Side-chain replacements in a nanobody designed against T/G mismatch-specific endonuclease

Our target was a bacterial T/G mismatch-specific endonuclease, a DNA repair enzyme. The site combined a helical face, where hydrophobic side chains lay among charged ones, with a neighbouring strand and loops.

The target sequence was: MKDKRSYNMSRIRGEDTRPEMWLRKRIHALGFRYRLHDKRLPGKPDLVFPKYRAVIFVNGCFWHMHHCRFFQFPASSSTKGRGPQWWREKLIGNRQRDLENIEKCRELRWRVLVLWECALKGTEKLPEPQVLQQITQWLESGCHYLEIPAPDAIGPRCSTN

The starting binder, a nanobody, was: QVQLVETGGGLVQPGGSLRLSCTASGFTFKYDTMNWVRQAPGKGLEWLSGIDLFLGNTYYADSVKGRFTISRDNAKNTLYLQMNSLQPDDTAVYFCAKTFPGLIRFLKSREEYTYWGQGTQVTVSS

All the structures and outcomes here came from computation, and none from experiment. Residues are numbered sequentially along each chain, without an antibody numbering scheme.

In the starting model, the binder's first recognition loop, CDR1, met the helical face. CDR2 spanned that face, the strand and the loops, while CDR3 lay around target His67, Phe73 and Ile92. Each variant was compared with its parent, the best design at that point.

We began in CDR2, where the p.Asp52Glu replacement increased the binder's predicted affinity for the target. Both aspartate and glutamate formed a salt bridge with target Arg95. The longer glutamate may have reached it more comfortably, despite approaching the like charge of target Glu147. Elsewhere, binder Arg105 gained a hydrogen bond to the target backbone at His67, and binder Glu112 a salt bridge with target Arg88. This variant became the parent.

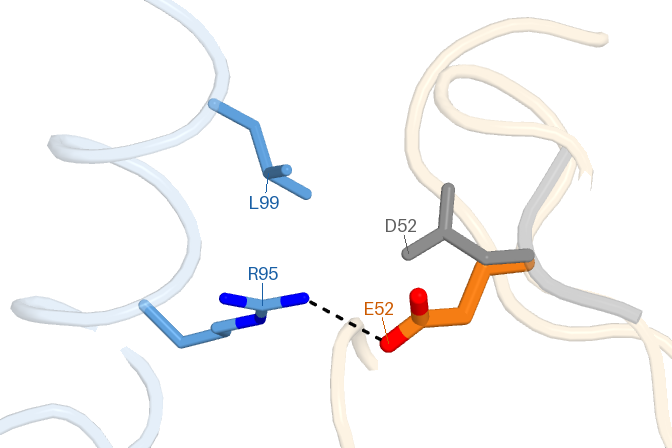
The p.Asp52Glu replacement beside target Arg95 and Leu99, with the old side chain gray, the new one orange and target residues blue. In every panel, a dashed line is a polar contact in that particular model; the description keeps to bonds found in a majority of the models.

As far as predicted binding went, p.Tyr31Leu in CDR1 was detrimental. Tyrosine had rested against target Leu99 and Glu100 and hydrogen-bonded to Glu103, whereas leucine, shorter and without a hydroxyl, only grazed the helix. Binder Phe54 also lost contact with target Leu99, suggesting that the tyrosine helped seat that ring too.

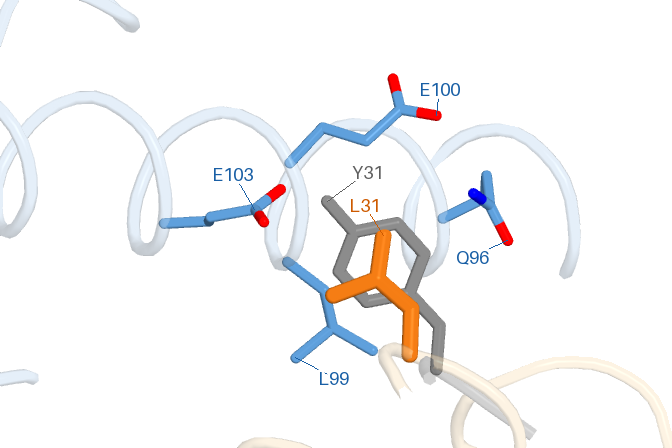
The p.Tyr31Leu replacement with target Gln96, Leu99, Glu100 and Glu103.

Variant p.Ile104Gln, in CDR3, gave roughly the parent's predicted affinity. Isoleucine had only brushed target His67, and glutamine lay against target Phe73 instead. The binder's Arg105 hydrogen bond and Glu112 salt bridge disappeared, perhaps offsetting the new contact. The parent stayed.

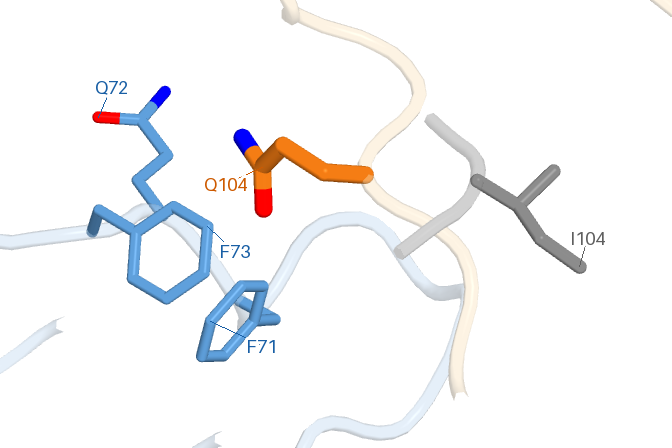
The p.Ile104Gln replacement near target Phe71, Gln72 and Phe73, with the old binder overlaid on the new pose.

Next came p.Phe54Arg in CDR2, predicted to bind far more loosely than the parent. Phenylalanine had nestled against target Leu99, Ile102, Glu103 and Arg106. Arginine kept only Glu103, forming a salt bridge while binder Lys30 lost its own bridge to that residue. The variant had apparently given up a broad nonpolar contact merely to exchange one ion pair for another.

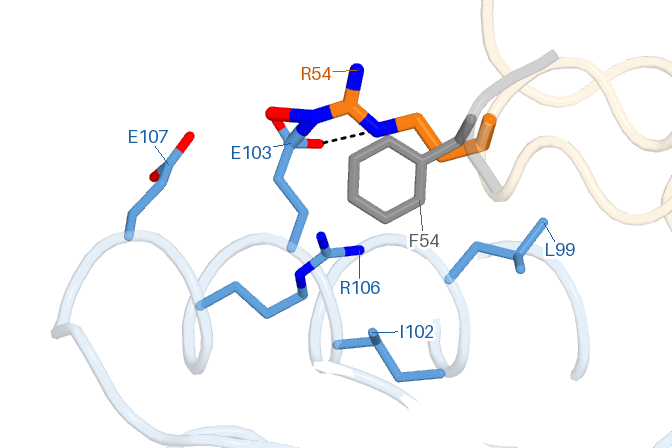
The p.Phe54Arg replacement with target Leu99, Ile102, Glu103 and Arg106.

The binder was then altered by p.Arg105Asn in CDR3, and its modelled grip stayed about as it was. Arginine's hydrogen bond to the backbone of target His67 gave way to simple contact with that residue, and a backbone bond between binder Thr58 and target Ala153 was lost. Neither bond seemed essential, and the replacement was not kept.

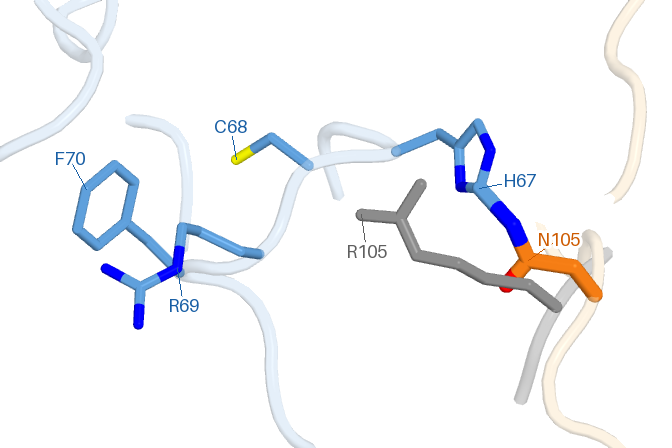
The p.Arg105Asn replacement with target His67, Cys68, Arg69 and Phe70.

Within CDR2, the p.Phe54Trp change sharply decreased predicted affinity. Tryptophan still touched target Leu99, Ile102 and Glu103, traded Arg106 for Tyr145, and added a hydrogen bond to Glu103. However, binder Thr58 and Tyr60 lost backbone hydrogen bonds to a target loop, and binder Pro101 left target Gln96. The bulkier ring may have fitted locally at the expense of the wider interface.

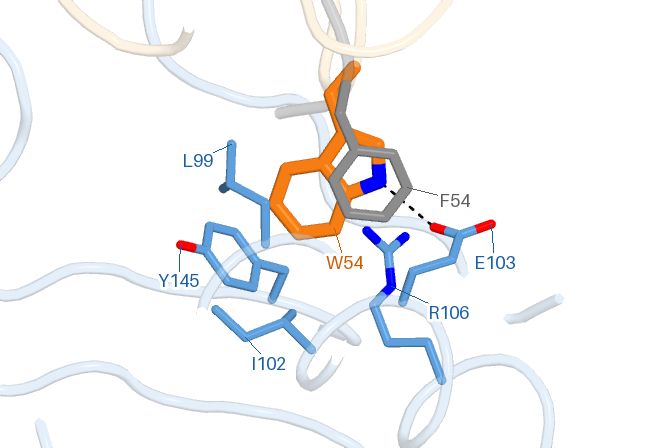
The p.Phe54Trp replacement with target Leu99, Ile102, Glu103, Arg106 and Tyr145.

For computed binding, p.Tyr31Lys in CDR1 was harmful. Lysine made a salt bridge with target Glu103 but gave up tyrosine's contacts with Leu99 and Glu100. Binder Lys30 lost its bridge, and binder Phe54 again parted from target Leu99. A complementary charge seemed a poor substitute for the ring's broad surface.

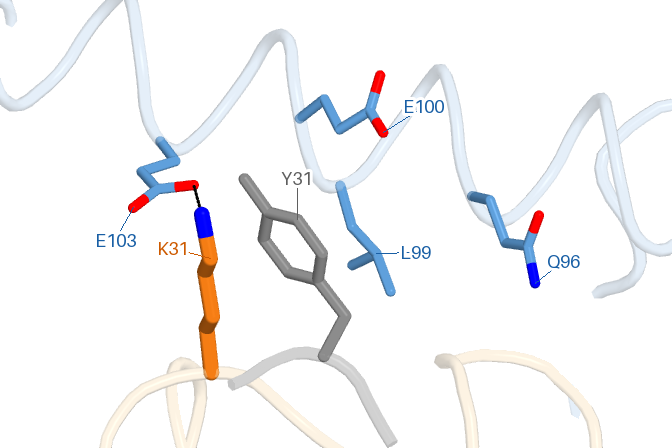
The p.Tyr31Lys replacement with target Gln96, Leu99, Glu100 and Glu103.

Variant p.Phe100Ile, in CDR3, came out about level in predicted affinity. Both side chains leaned on target Ile92, so a hydrophobic group without a ring appeared sufficient there. Binder Thr58 gained a backbone bond to target Asp152 with no evident benefit, and the parent was retained.

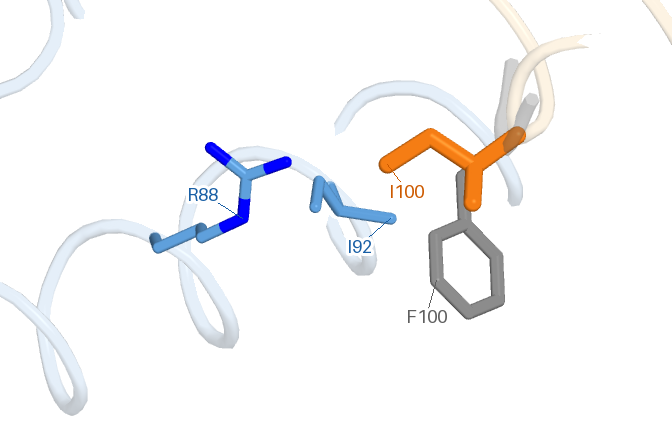
The p.Phe100Ile replacement with target Arg88 and Ile92.

With p.Asn57Gln in CDR2, the prediction was looser binding than the parent's. Like asparagine, glutamine hydrogen-bonded to target Glu147 and touched Pro151. Binder Tyr60 lost its backbone bond to target Asp152, but binder Glu52 also escaped the like charge of target Glu147. These contacts did not clearly explain the loss.

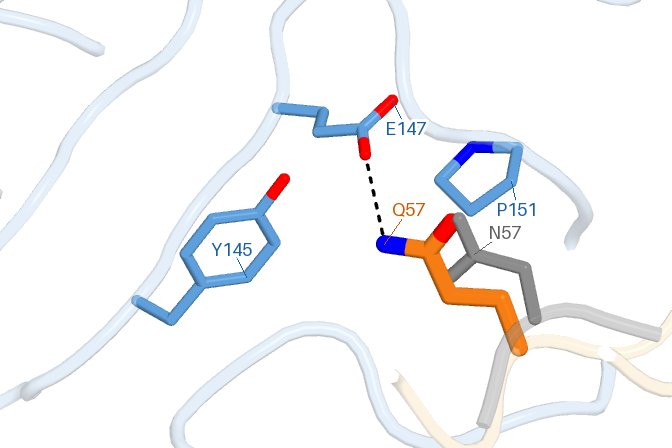
The p.Asn57Gln replacement with target Tyr145, Glu147 and Pro151.

CDR1 was altered by p.Tyr31Arg, and the binder's predicted grip loosened. Arginine lay along target Glu103 and formed a salt bridge with it, abandoning Leu99 and Glu100. Contacts shifted in CDR3, and binder Phe54 once more lost target Leu99. Leucine, lysine and arginine thus all suggested that this position benefited from a ring lying against the helix.

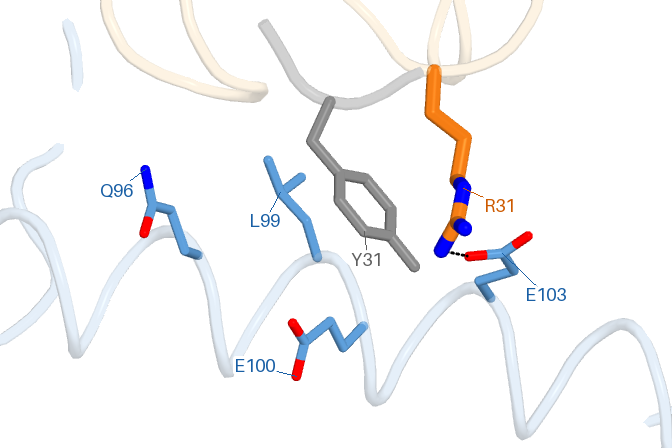
The p.Tyr31Arg replacement with target Gln96, Leu99, Glu100 and Glu103.

Within CDR2, the p.Leu55Lys change greatly reduced predicted affinity. Leucine had touched both Leu99 on the target's helix and Tyr145 on its strand. The lysine variant could not be placed reliably, so its contacts were unknown, although putting a charge into that hydrophobic spot would plausibly be costly.

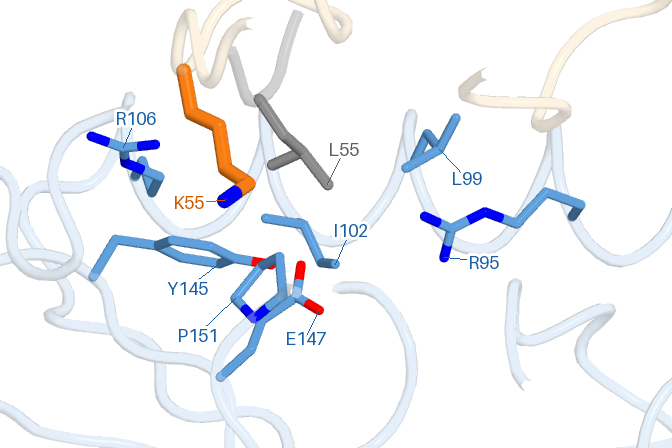
The p.Leu55Lys replacement with target residues including Arg95, Leu99, Ile102 and Tyr145.

As for p.Phe54Glu in CDR2, it was detrimental to predicted binding. The ring's contacts along the helix vanished, and the new carboxylate sat near target Glu103. Lost packing and charge repulsion probably both contributed.

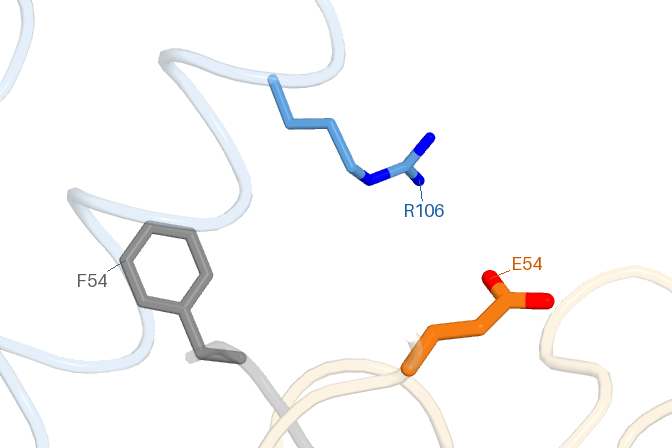
The p.Phe54Glu replacement near target Arg106, with the old binder overlaid on the new pose.

Variant p.Glu112Tyr, in CDR3, brought little change in predicted affinity. Glutamate's salt bridge with target Arg88 was replaced by tyrosine contacts with Arg88 and Phe73. Binder Glu111 took over the bridge, which may have cushioned the change, while binder Arg105 lost its hydrogen bond. The parent stayed.

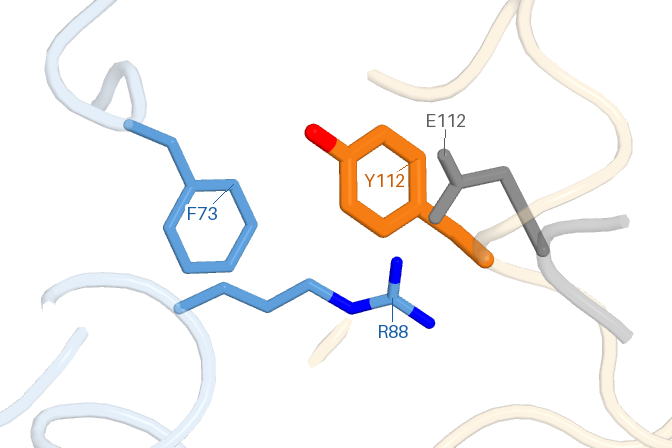
The p.Glu112Tyr replacement with target Phe73 and Arg88.

Then came p.Phe29Ser in CDR1, predicted to bind more tightly than the parent. Neither side chain made lasting contact with the target. Elsewhere, binder Thr58 gained a backbone bond to target Asp152, and binder Tyr60 settled against the same residue. Removing a bulky ring may have let the binder's loops adjust, but the contacts offered no direct explanation. This variant, carrying both Ser29 and Glu52, became the parent.

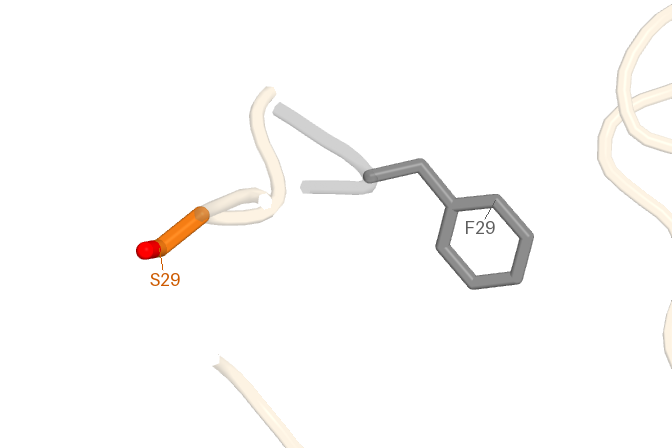
The p.Phe29Ser replacement, with the old binder overlaid on the new pose and no target residue near enough to draw.

The new parent was altered by p.Phe54Arg, and its modelled grip loosened greatly. Here phenylalanine had its familiar helix contacts plus a hydrogen bond from its backbone to target Arg157. Arginine offered only a salt bridge with target Glu103, which again seemed unable to repay the lost packing.

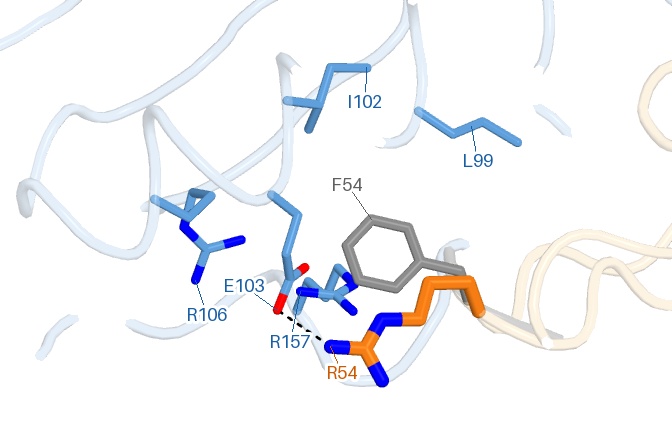
The p.Phe54Arg replacement with target Leu99, Ile102, Glu103, Arg106 and Arg157.

At the same binder position, p.Phe54Asp steeply decreased predicted affinity. No trustworthy arrangement of the complex emerged to compare with the parent's. A short, charged side chain would presumably cover target Leu99 and Ile102 poorly, and might repel Glu103.

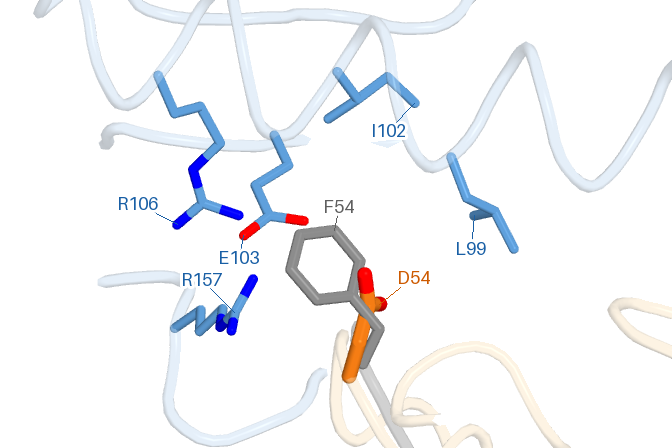
The p.Phe54Asp replacement with target Leu99, Ile102, Glu103, Arg106 and Arg157.

In terms of predicted binding, p.Tyr59Thr in CDR2 was roughly neutral. Tyrosine had rested on target His67 and Pro151, while threonine only skimmed His67 and Asp152. Binder Thr58 lost its backbone bonds and binder Phe54 left target Arg106, but binder Leu55 and Phe100 gained hydrophobic contacts, possibly in compensation. The replacement was not carried forward.

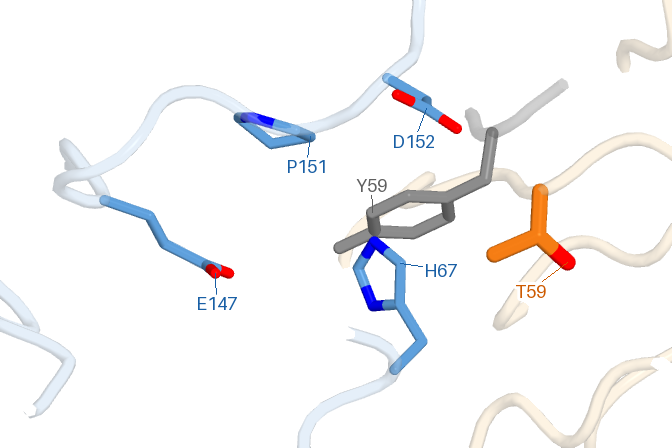
The p.Tyr59Thr replacement with target His67, Glu147, Pro151 and Asp152.

Variant p.Leu55Asp, in CDR2, gave a large loss of predicted affinity. Leucine had fitted against target Leu99, Tyr145 and Arg157, whereas aspartate lost these contacts and faced the like charge of target Glu147. Binder Asn57 lost its hydrogen bond to that glutamate, and binder Tyr59 left target His67. Since both charges had fared badly at position 55, hydrophobic character was probably what mattered.

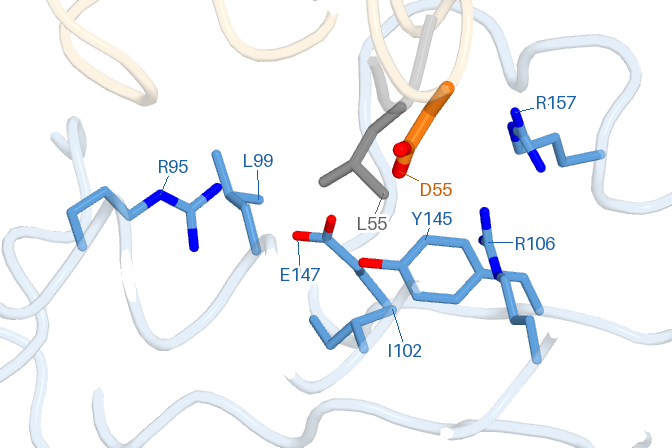
The p.Leu55Asp replacement with target residues including Leu99, Tyr145, Glu147 and Arg157.

The best design overall therefore carried p.Phe29Ser and p.Asp52Glu. It was predicted to bind far better than the start, and its interface was modelled with confidence.

Its sequence was: QVQLVETGGGLVQPGGSLRLSCTASGFTSKYDTMNWVRQAPGKGLEWLSGIELFLGNTYYADSVKGRFTISRDNAKNTLYLQMNSLQPDDTAVYFCAKTFPGLIRFLKSREEYTYWGQGTQVTVSS

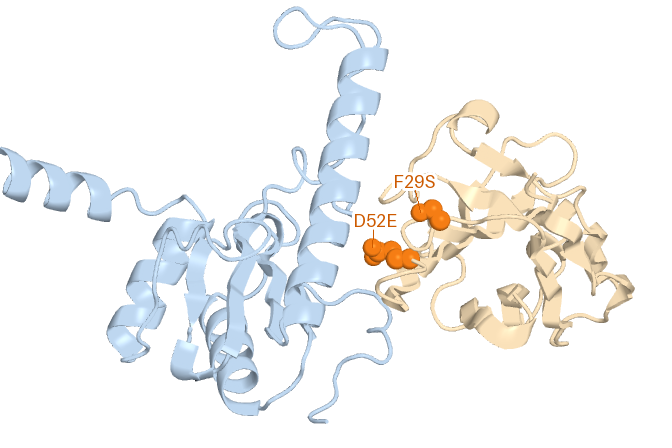
The whole final complex, with the target pale blue, the binder pale orange and the side chains that differ from the start as orange spheres.

So what did this target want from a binder? Above all, the predictions favored well-fitting nonpolar surface around target Leu99, supplied by phenylalanine at binder position 54, leucine at 55 and tyrosine at 31, which also hydrogen-bonded to target Glu103. Among the binder's polar positions, they preferred glutamate to aspartate at 52, opposite target Arg95, and asparagine to glutamine at 57, opposite target Glu147. Away from direct contact, they preferred serine to phenylalanine at binder position 29. Binder positions 59, 100, 104, 105 and 112 each tolerated the one alternative tried.

The predictions argued against putting a charge at binder position 54 or 55, enlarging the ring at 54, or giving up the ring at 31. On this helical face, trading an aromatic side chain for a salt bridge to target Glu103 lowered predicted affinity every time it was tried.